A tryptophan in a loop is the most distinctive residue of this site, which also includes neighbouring loops and a helix bearing phenylalanines and charged side chains. The target is a DUF968 domain-containing protein from Enterobacteriaceae, possibly just one domain of it.

Target sequence: KTVVSIAVDPESPESFMRRPKRCRWVNEKYTRWVKTQPCACCGKPADDPHHLIGHGQGGMGTKSHDIFTLPLCREHHNELHADPLAFEKKYGSQIELIFRFLDHAFATGVLG

Starting binder, a 78-residue minibinder: SEEEKKEFEKIIAEMKKDLDEMYRAFGKSKSLRLFARAFKKLLELFEQLVKDENYEEADVLKDVMDDFVELFEEALKQ

This is the structural model for those sequences.
């Protein structure tokens, strides 16, 4: 089973002691694992992991943390991006779907 | 350092208050229960990082957990 540790990309001694700038959690091992999981909407093979959108996390034009990702097939991934409000009415909010998926990730031991 | 450890212990205390808040809300919906469960796991990881004096990784996880709290608060409004 895949086990992913929390990782940091250290740059300077000052960031080691106390970081003035927040960093996005980036973990390709985790997102690669997410890509192997069935689509949260239909159970078909997932495409690239979907990062949470529209909630201010990650700022404008930047991605949220890799931990806030969801496996979606290409069709549902496109549907969510095309109309997030309509998608969420149909399948549940992104937040709820991601946290349900996180619960699964912890239960399998991938995170931890 | 001792100062870093004390600072992170204060952060842990704040996070435990956030968890209590989530527990009080979880009876209202299934999704709120999932928030509390996930946050508790993140807090356990955070506590371990602080115990191991891995403050660089703890700082990154703190950013994740801060964003988690904001998402929880947004979910409460729904």
């Amino acid at each position: 089973k895949t086990v992913v540790s929390i990782a940091v990309d250290p740059e300077s001694p000052e960031s080691f002691m106390r970081r003035p700038k927040r960093c996005r959690w980036v973990n390709e091992k985790y997102t690669r694992w997410v890509k192997t999981q069935p689509c949260a909407c239909c159970g078909k093979p997932a495409d690239d992991p979907h990062h949470l959108i529209g909630h201010g996390q990650g700022g404008m034009g930047t991605k949220s943390h890799d931990i806030f990702t969801l496996p979606l097939c290409r069709e549902h991934h496109n549907e969510l991006h095309a109309d997030p409000l309509a998608f969420e009415k149909k399948y549940g909010s992104q937040i709820e779907l991601i946290f349900r998926f996180l619960d699964h990730a912890f239960a399998t031991g991938v995170l931890g | 350092s001792e100062e870093e450890k004390k600072e992170f212990e204060k952060i842990i205390a704040e996070m435990k208050k956030d968890l209590d808040e989530m527990y009080r809300a979880f009876g209202k919906s299934k999704s709120l229960r999932l928030f509390a469960r996930a946050f508790k796991k993140l807090l356990e990881l955070f506590e371990q990082l602080v115990k191991d004096e891995n403050y660089e990784e703890a700082d990154v996880l703190k950013d994740v957990m801060d964003d988690f709290v904001e998402l929880f608060e947004e979910a409460l409004k729904q």

Every structure here, and every gain, loss or tie, is a computed estimate rather than a measurement. Each step alters the template, meaning the best design so far, and is compared with it.

## Step 1: A75E

Binder Ala75, on helix 3, only grazes target Ile95. In the model, does A75E tighten or loosen the complex?

Result: Neither, and the template stays. Glutamate also just grazes Ile95, so the position probably contributes little.

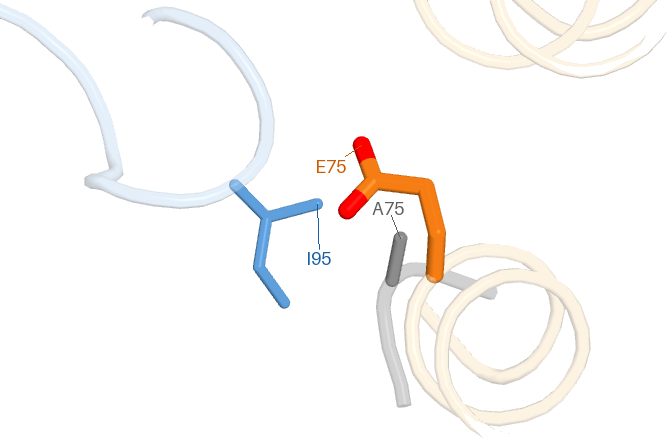
A75E beside target Ile95, with the old side chain gray, the new one orange and target residues blue. In every panel, a dashed line is a polar contact in that particular model; the text counts only contacts that most of the models share.

## Step 2: R37Y and F68W

Binder Arg37, on helix 2, forms a salt bridge with target Asp103. Binder Phe68, on helix 3, rests against the target's own Phe68 and Phe99. With R37Y and F68W as the only differences, would predicted binding remain the same?

Result: No, it would fall sharply, and the pair is dropped. The model finds no reliable placement for the binder. The lost charge or a crowding tryptophan could be responsible.

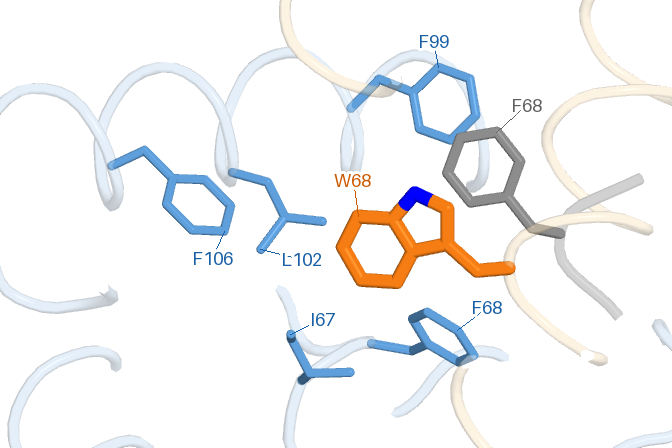
F68W among target Ile67, Phe68, Phe99, Leu102 and Phe106.

## Step 3: L34R

Binder Leu34, on helix 2, lies against target Arg100 and Asp103. Is L34R a predicted gain or loss for binding?

Result: Seemingly a wash, so it is not kept. Arginine bridges to Asp103 but approaches the like-charged Arg100, and the effects may cancel.

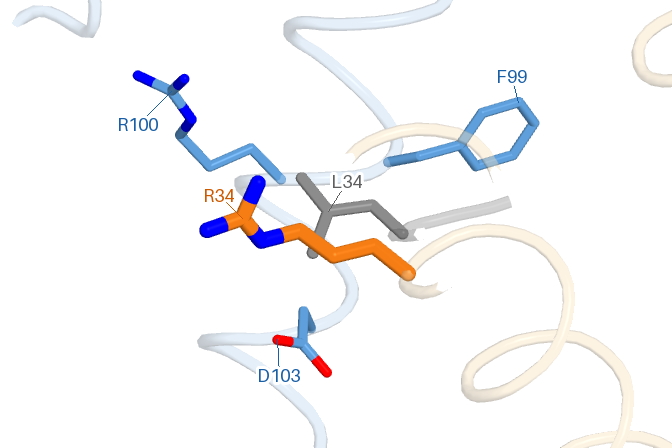
L34R near target Phe99, Arg100 and Asp103.

## Step 4: L61M and F68M

On helix 3, binder Leu61 touches target Ile6, and binder Phe68 meets target Phe68 and Phe99. Do L61M and F68M leave predicted affinity intact?

Result: No, it actually increases, and both enter the template. Met61 contacts target Trp25 instead, while Met68 keeps both phenylalanines. On helix 2, binder Leu42 gains target Ile67 and binder Leu45 gains target Phe106. Flexible methionines may let the helices settle better, though neither change can be credited alone.

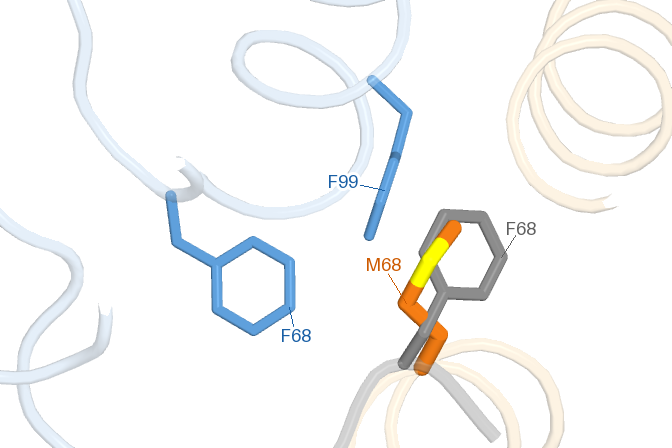
F68M against target Phe68 and Phe99.

## Step 5: V64A

Binder Val64, on helix 3, nestles among target Trp25, His65 and Phe68. Does V64A weaken modelled binding?

Result: Yes, and valine stays. Alanine reaches only His65, probably leaving a gap beside the other rings.

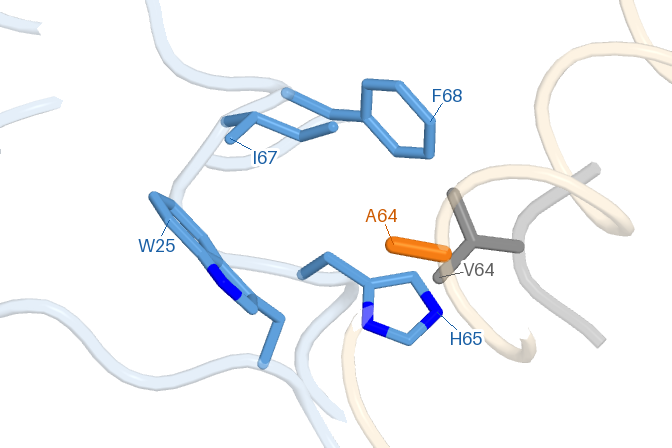
V64A with target Trp25, His65, Ile67 and Phe68.

## Step 6: E57D

Binder Glu57, on helix 3, has no lasting contact with the target. Is E57D predicted to be affinity-enhancing, affinity-reducing or neutral?

Result: Neutral, and it is set aside. Aspartate keeps the charge and likewise finds no steady partner.

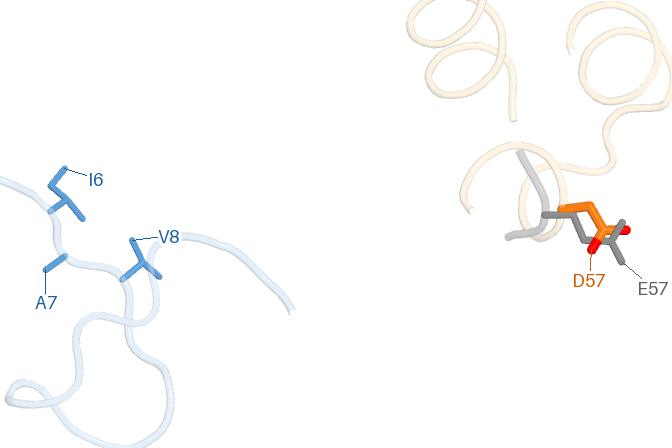
E57D near target Ile6, Ala7 and Val8.

## Step 7: E74A

Binder Glu74, late in helix 3, hydrogen-bonds to target His55. Does E74A tighten or loosen the modelled complex?

Result: Neither, so the template stands. Alanine loses the contact, which suggests this bond is worth little, perhaps because water competes for it.

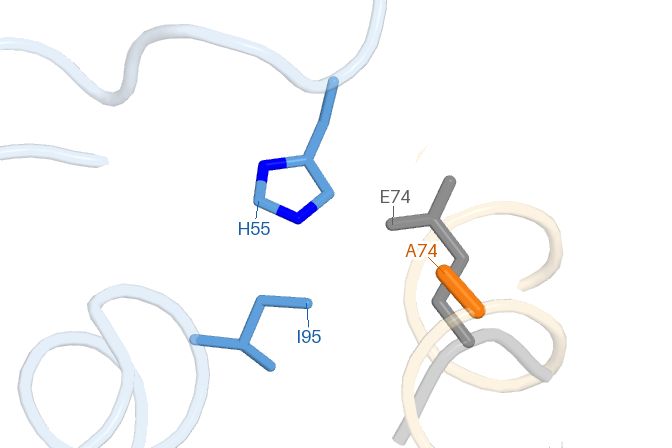
E74A beside target His55 and Ile95.

## Step 8: V64L

Binder Val64 sits against target Trp25, His65 and Phe68. If V64L were the only difference, would predicted binding remain the same?

Result: Yes, about the same, and valine is retained. Leucine adds target Ile67, but binder Met61 leaves target Trp25, binder Leu45 leaves target Phe106, and binder Asp63 loses its bond to the target backbone. The extra bulk seems to trade some contacts for others.

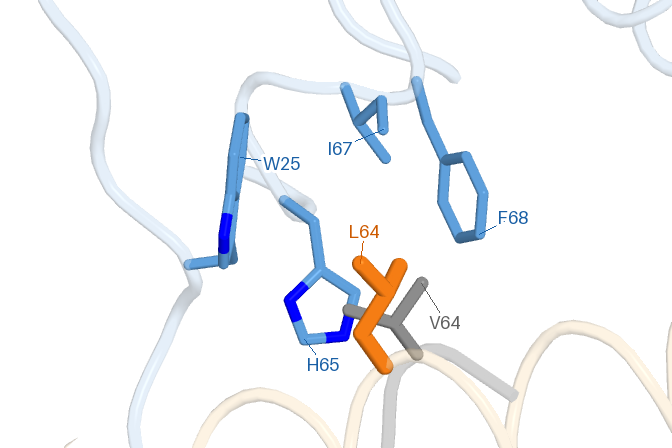
V64L among target Trp25, His65, Ile67 and Phe68.

## Step 9: R37H and D67K

Binder Arg37 pairs with target Asp103. Binder Asp67, on helix 3, hydrogen-bonds to target His65 and touches target Gln57 and Phe68. Are R37H and D67K together a predicted gain or loss?

Result: Seemingly a large loss, and both are discarded. His37 makes a hydrogen bond to Asp103 in place of the salt bridge, and Lys67 loses His65. Binder Asp63 and Leu71 also lose contacts. Removing the salt bridge or putting a positive charge near target Arg22 may hurt, but the effects cannot be separated.

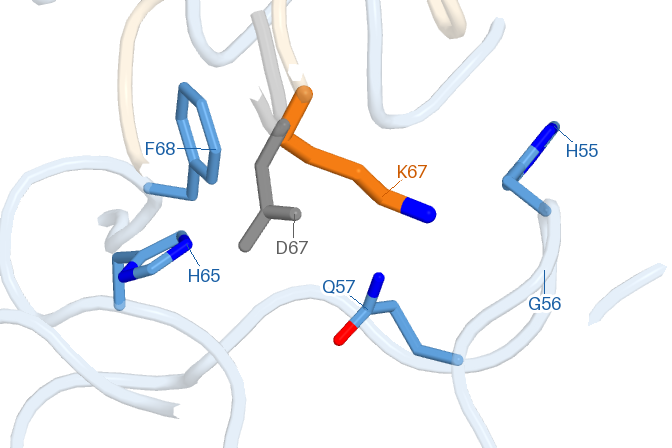
D67K with target His55, Gln57, His65 and Phe68.

## Step 10: D63Q

Binder Asp63, on helix 3, hydrogen-bonds to the backbone of target Cys23. Does D63Q leave predicted affinity intact?

Result: Yes, and the template is unchanged. Glutamine leans on Cys23 without the bond, the binder shifts, and its Ala38 leaves target Leu102. The bond appears dispensable.

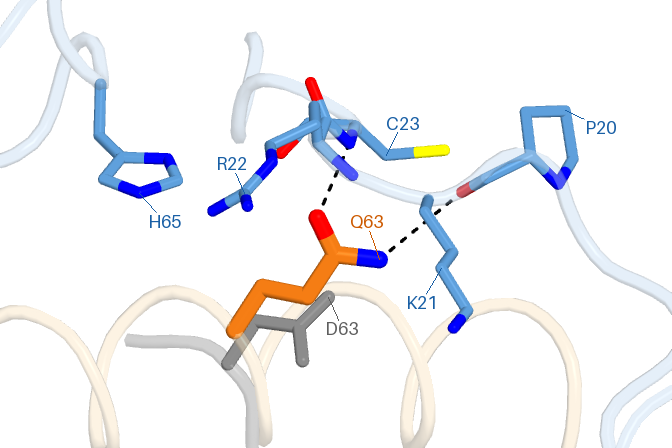
D63Q near target Arg22, Cys23 and His65.

## Step 11: F35W and V64E

Binder Phe35, on helix 2, contacts target Phe99, while binder Val64 meets target Trp25, His65 and Phe68. Do F35W and V64E weaken predicted binding?

Result: Yes, severely, and neither is kept. No dependable bound arrangement emerges. Burying a charge among rings is usually costly, though the larger tryptophan could also be at fault.

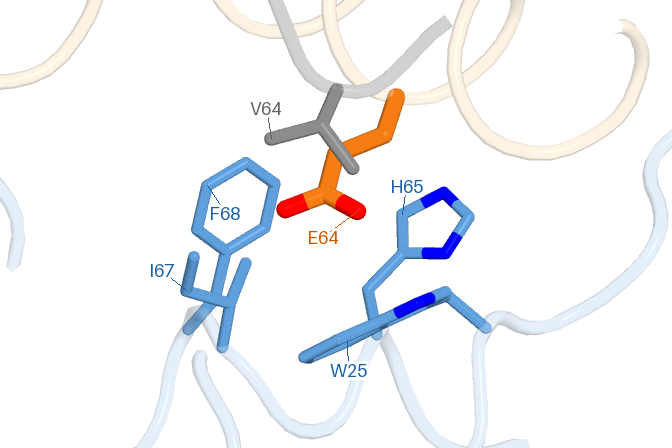
V64E amid target Trp25, His65, Ile67 and Phe68.

## Step 12: L42T and D66E

Binder Leu42, on helix 2, presses on target Ile67 and Phe106. Binder Asp66, on helix 3, has no regular target partner. Does the model class L42T with D66E as affinity-enhancing, affinity-reducing or neutral?

Result: Affinity-enhancing, and both join the template. Thr42 only brushes those residues, Glu66 remains unengaged, and binder Ala38 gains target Phe99. A smaller residue at 42 may let helix 2 settle, or glutamate may favor helix 3, but the contacts do not decide it.

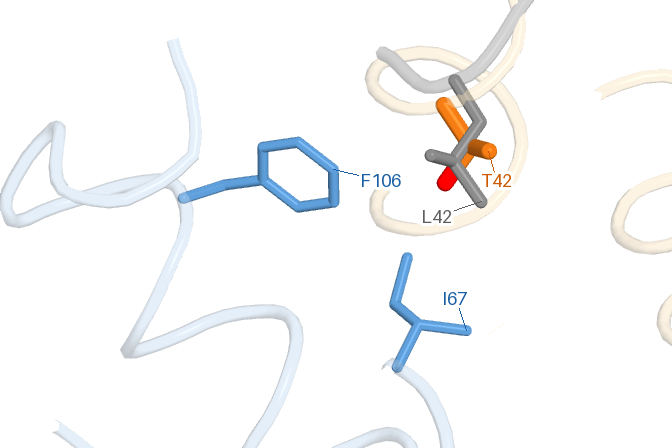
L42T beside target Ile67 and Phe106.

## Step 13: L71A

Binder Leu71, on helix 3, is surrounded by target Leu52, His55, Gln57, Phe68, Ile95 and Phe99. In the model, does L71A tighten or loosen the complex?

Result: Neither, and leucine stays. Alanine keeps only Ile95, but the binder repositions. Its Ser31 bonds to target Glu96, and its Leu34 and Phe72 reach target Phe99, which may offset the losses here and elsewhere.

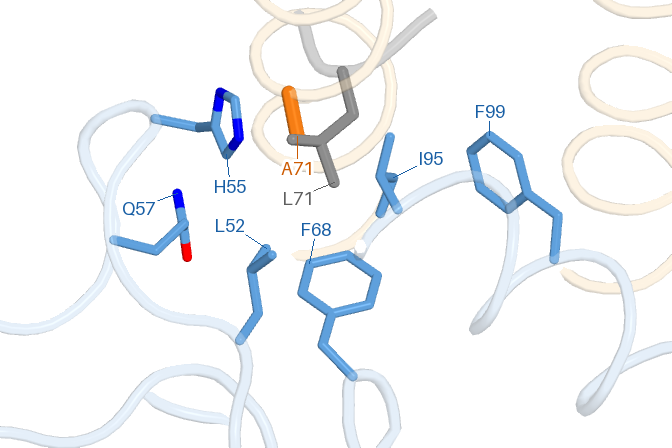
L71A with target Leu52, His55, Phe68, Ile95 and Phe99.

## Step 14: F35Y and D63Y

Binder Phe35 touches target Ile95 and Phe99. In this template, binder Asp63 forms a salt bridge with target Arg22 and hydrogen bonds involving the backbone at Arg22 and Cys23. With F35Y and D63Y, would predicted binding remain the same?

Result: Yes, and the pair is not adopted. Tyr35 keeps the same neighbours, while Tyr63 simply lies against Arg22. The polar links at 63 again seem replaceable.

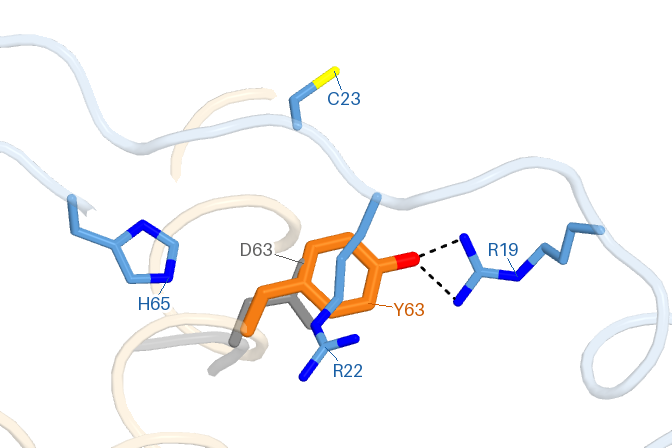
D63Y near target Arg19, Arg22, Cys23 and His65.

## Step 15: F35M

Binder Phe35 rests on target Ile95 and Phe99. Is F35M a predicted gain or loss?

Result: Seemingly a gain, and it becomes the template. Methionine touches the same residues, so the contacts do not explain the improvement. A flexible chain may fit there more comfortably than a ring.

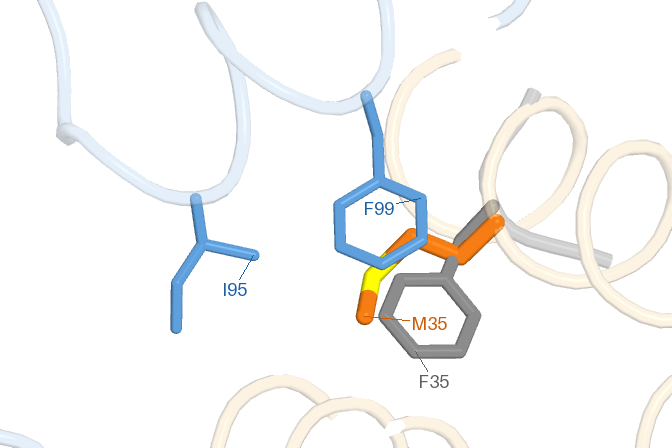
F35M against target Ile95 and Phe99.

## Step 16: D63E

Binder Asp63 lies against target Arg22, with backbone hydrogen bonds there and at Cys23. Does D63E leave modelled affinity intact?

Result: Yes, and aspartate remains. Glutamate exchanges those links for a salt bridge to Arg22, apparently an even trade.

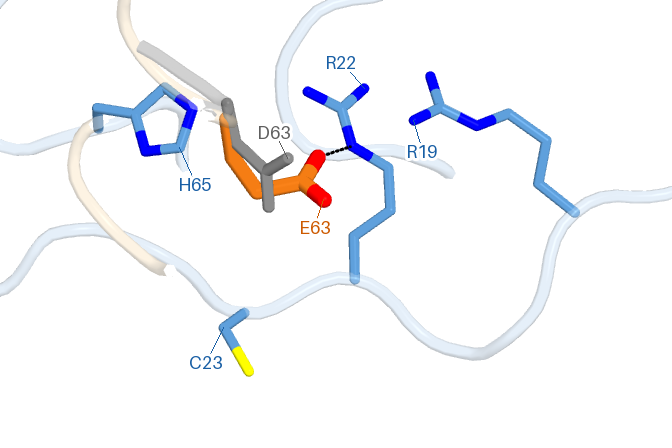
D63E near target Arg19, Arg22, Cys23 and His65.

## Step 17: V60M and V64L

On helix 3, binder Val60 touches target Cys23 and Trp25, and binder Val64 touches target Trp25 and His65. Do V60M and V64L weaken predicted binding?

Result: No, it looks unaffected, and the template holds. Met60 loses Trp25, while Leu64 adds target Ile67 and Phe68. Binder Glu57 also gains a hydrogen bond to Trp25. The larger side chains seem to redistribute contacts without improving the fit.

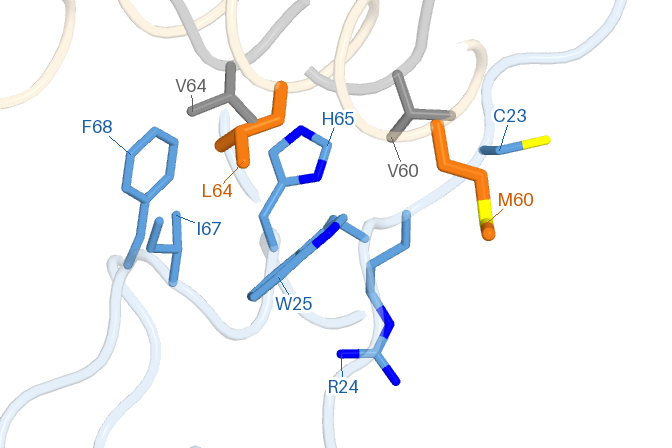
V60M and V64L with target Cys23, Trp25, His65, Ile67 and Phe68.

## Step 18: D67E and E74L

Binder Asp67 now bridges to target Arg22, hydrogen-bonds to target His65 and touches target Phe68. Binder Glu74 bonds to target His55. Is D67E with E74L computed to be affinity-enhancing, affinity-reducing or neutral?

Result: Neutral, so neither is carried forward. Glu67 keeps only Phe68, and Leu74 rests against His55. Losing the His65 bond is tolerated here, hinting that it does not by itself explain step 9.

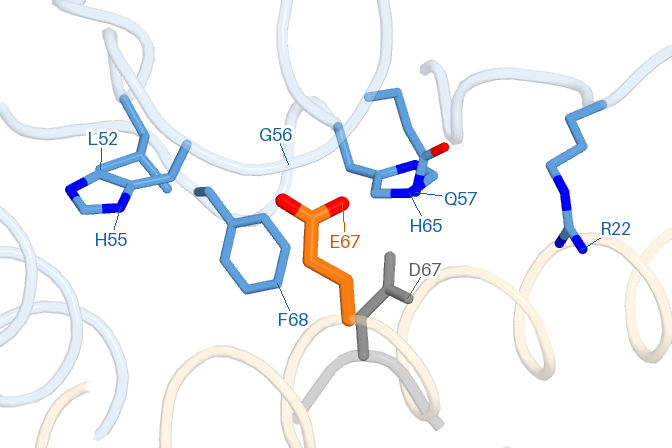
D67E near target Arg22, His55, His65 and Phe68.

## Step 19: D18N and K41H

Binder Asp18, on helix 1, makes no persistent target contact. Binder Lys41, on helix 2, lies on target Phe106. Do D18N and K41H tighten or loosen the modelled complex?

Result: Neither, and the template stays. Asn18 remains unengaged and His41 still meets Phe106, which seems to accept either side chain.

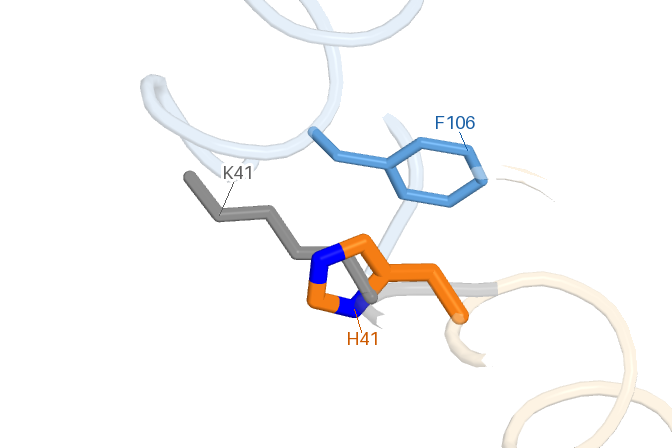
K41H against target Phe106.

## What the target wants

The best design comes from step 15 and carries F35M, L42T, L61M, D66E and F68M. It is predicted to bind far better than the starting binder, with a confidently modelled interface.

Final sequence: SEEEKKEFEKIIAEMKKDLDEMYRAFGKSKSLRLMARAFKKTLELFEQLVKDENYEEADVMKDVMEDMVELFEEALKQ

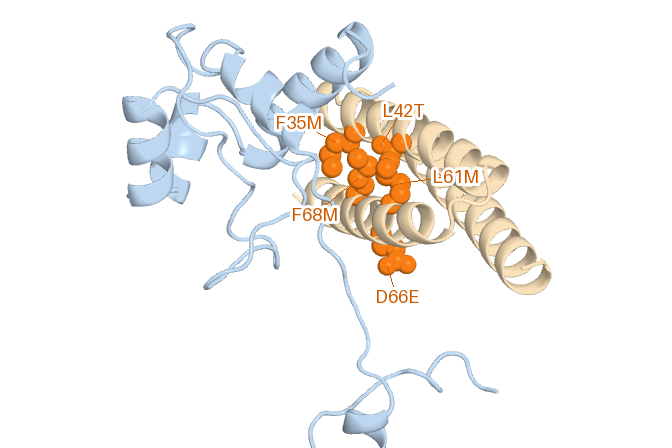
The whole final complex, with the target pale blue, the binder pale orange and side chains that differ from the start as orange spheres.

The predictions favor a nonpolar core on binder helices 2 and 3. Methionines at 35 and 68 meet target Phe99, with Met35 also on target Ile95 and Met68 on target Phe68, while Met61 reaches target Trp25. Only F35M shows its benefit alone; the methionines at 61 and 68 arrive as a pair, as do Thr42 and Glu66. Binder position 64 suits valine or leucine beside target Trp25, and alanine appears too small. Binder Leu71 is broadly engaged, yet alanine is tolerated there with a shift of the binder.

Around this core, the predictions favor keeping binder Arg37 opposite target Asp103 and an acidic residue at binder position 67, although neither is tested alone. Binder positions 34, 41, 57, 63, 74 and 75 accept the substitutions tried without a predicted gain. The combinations to avoid are R37Y with F68W, R37H with D67K, and F35W with V64E, each of which disturbs a charge at the interface while also reshaping another contact.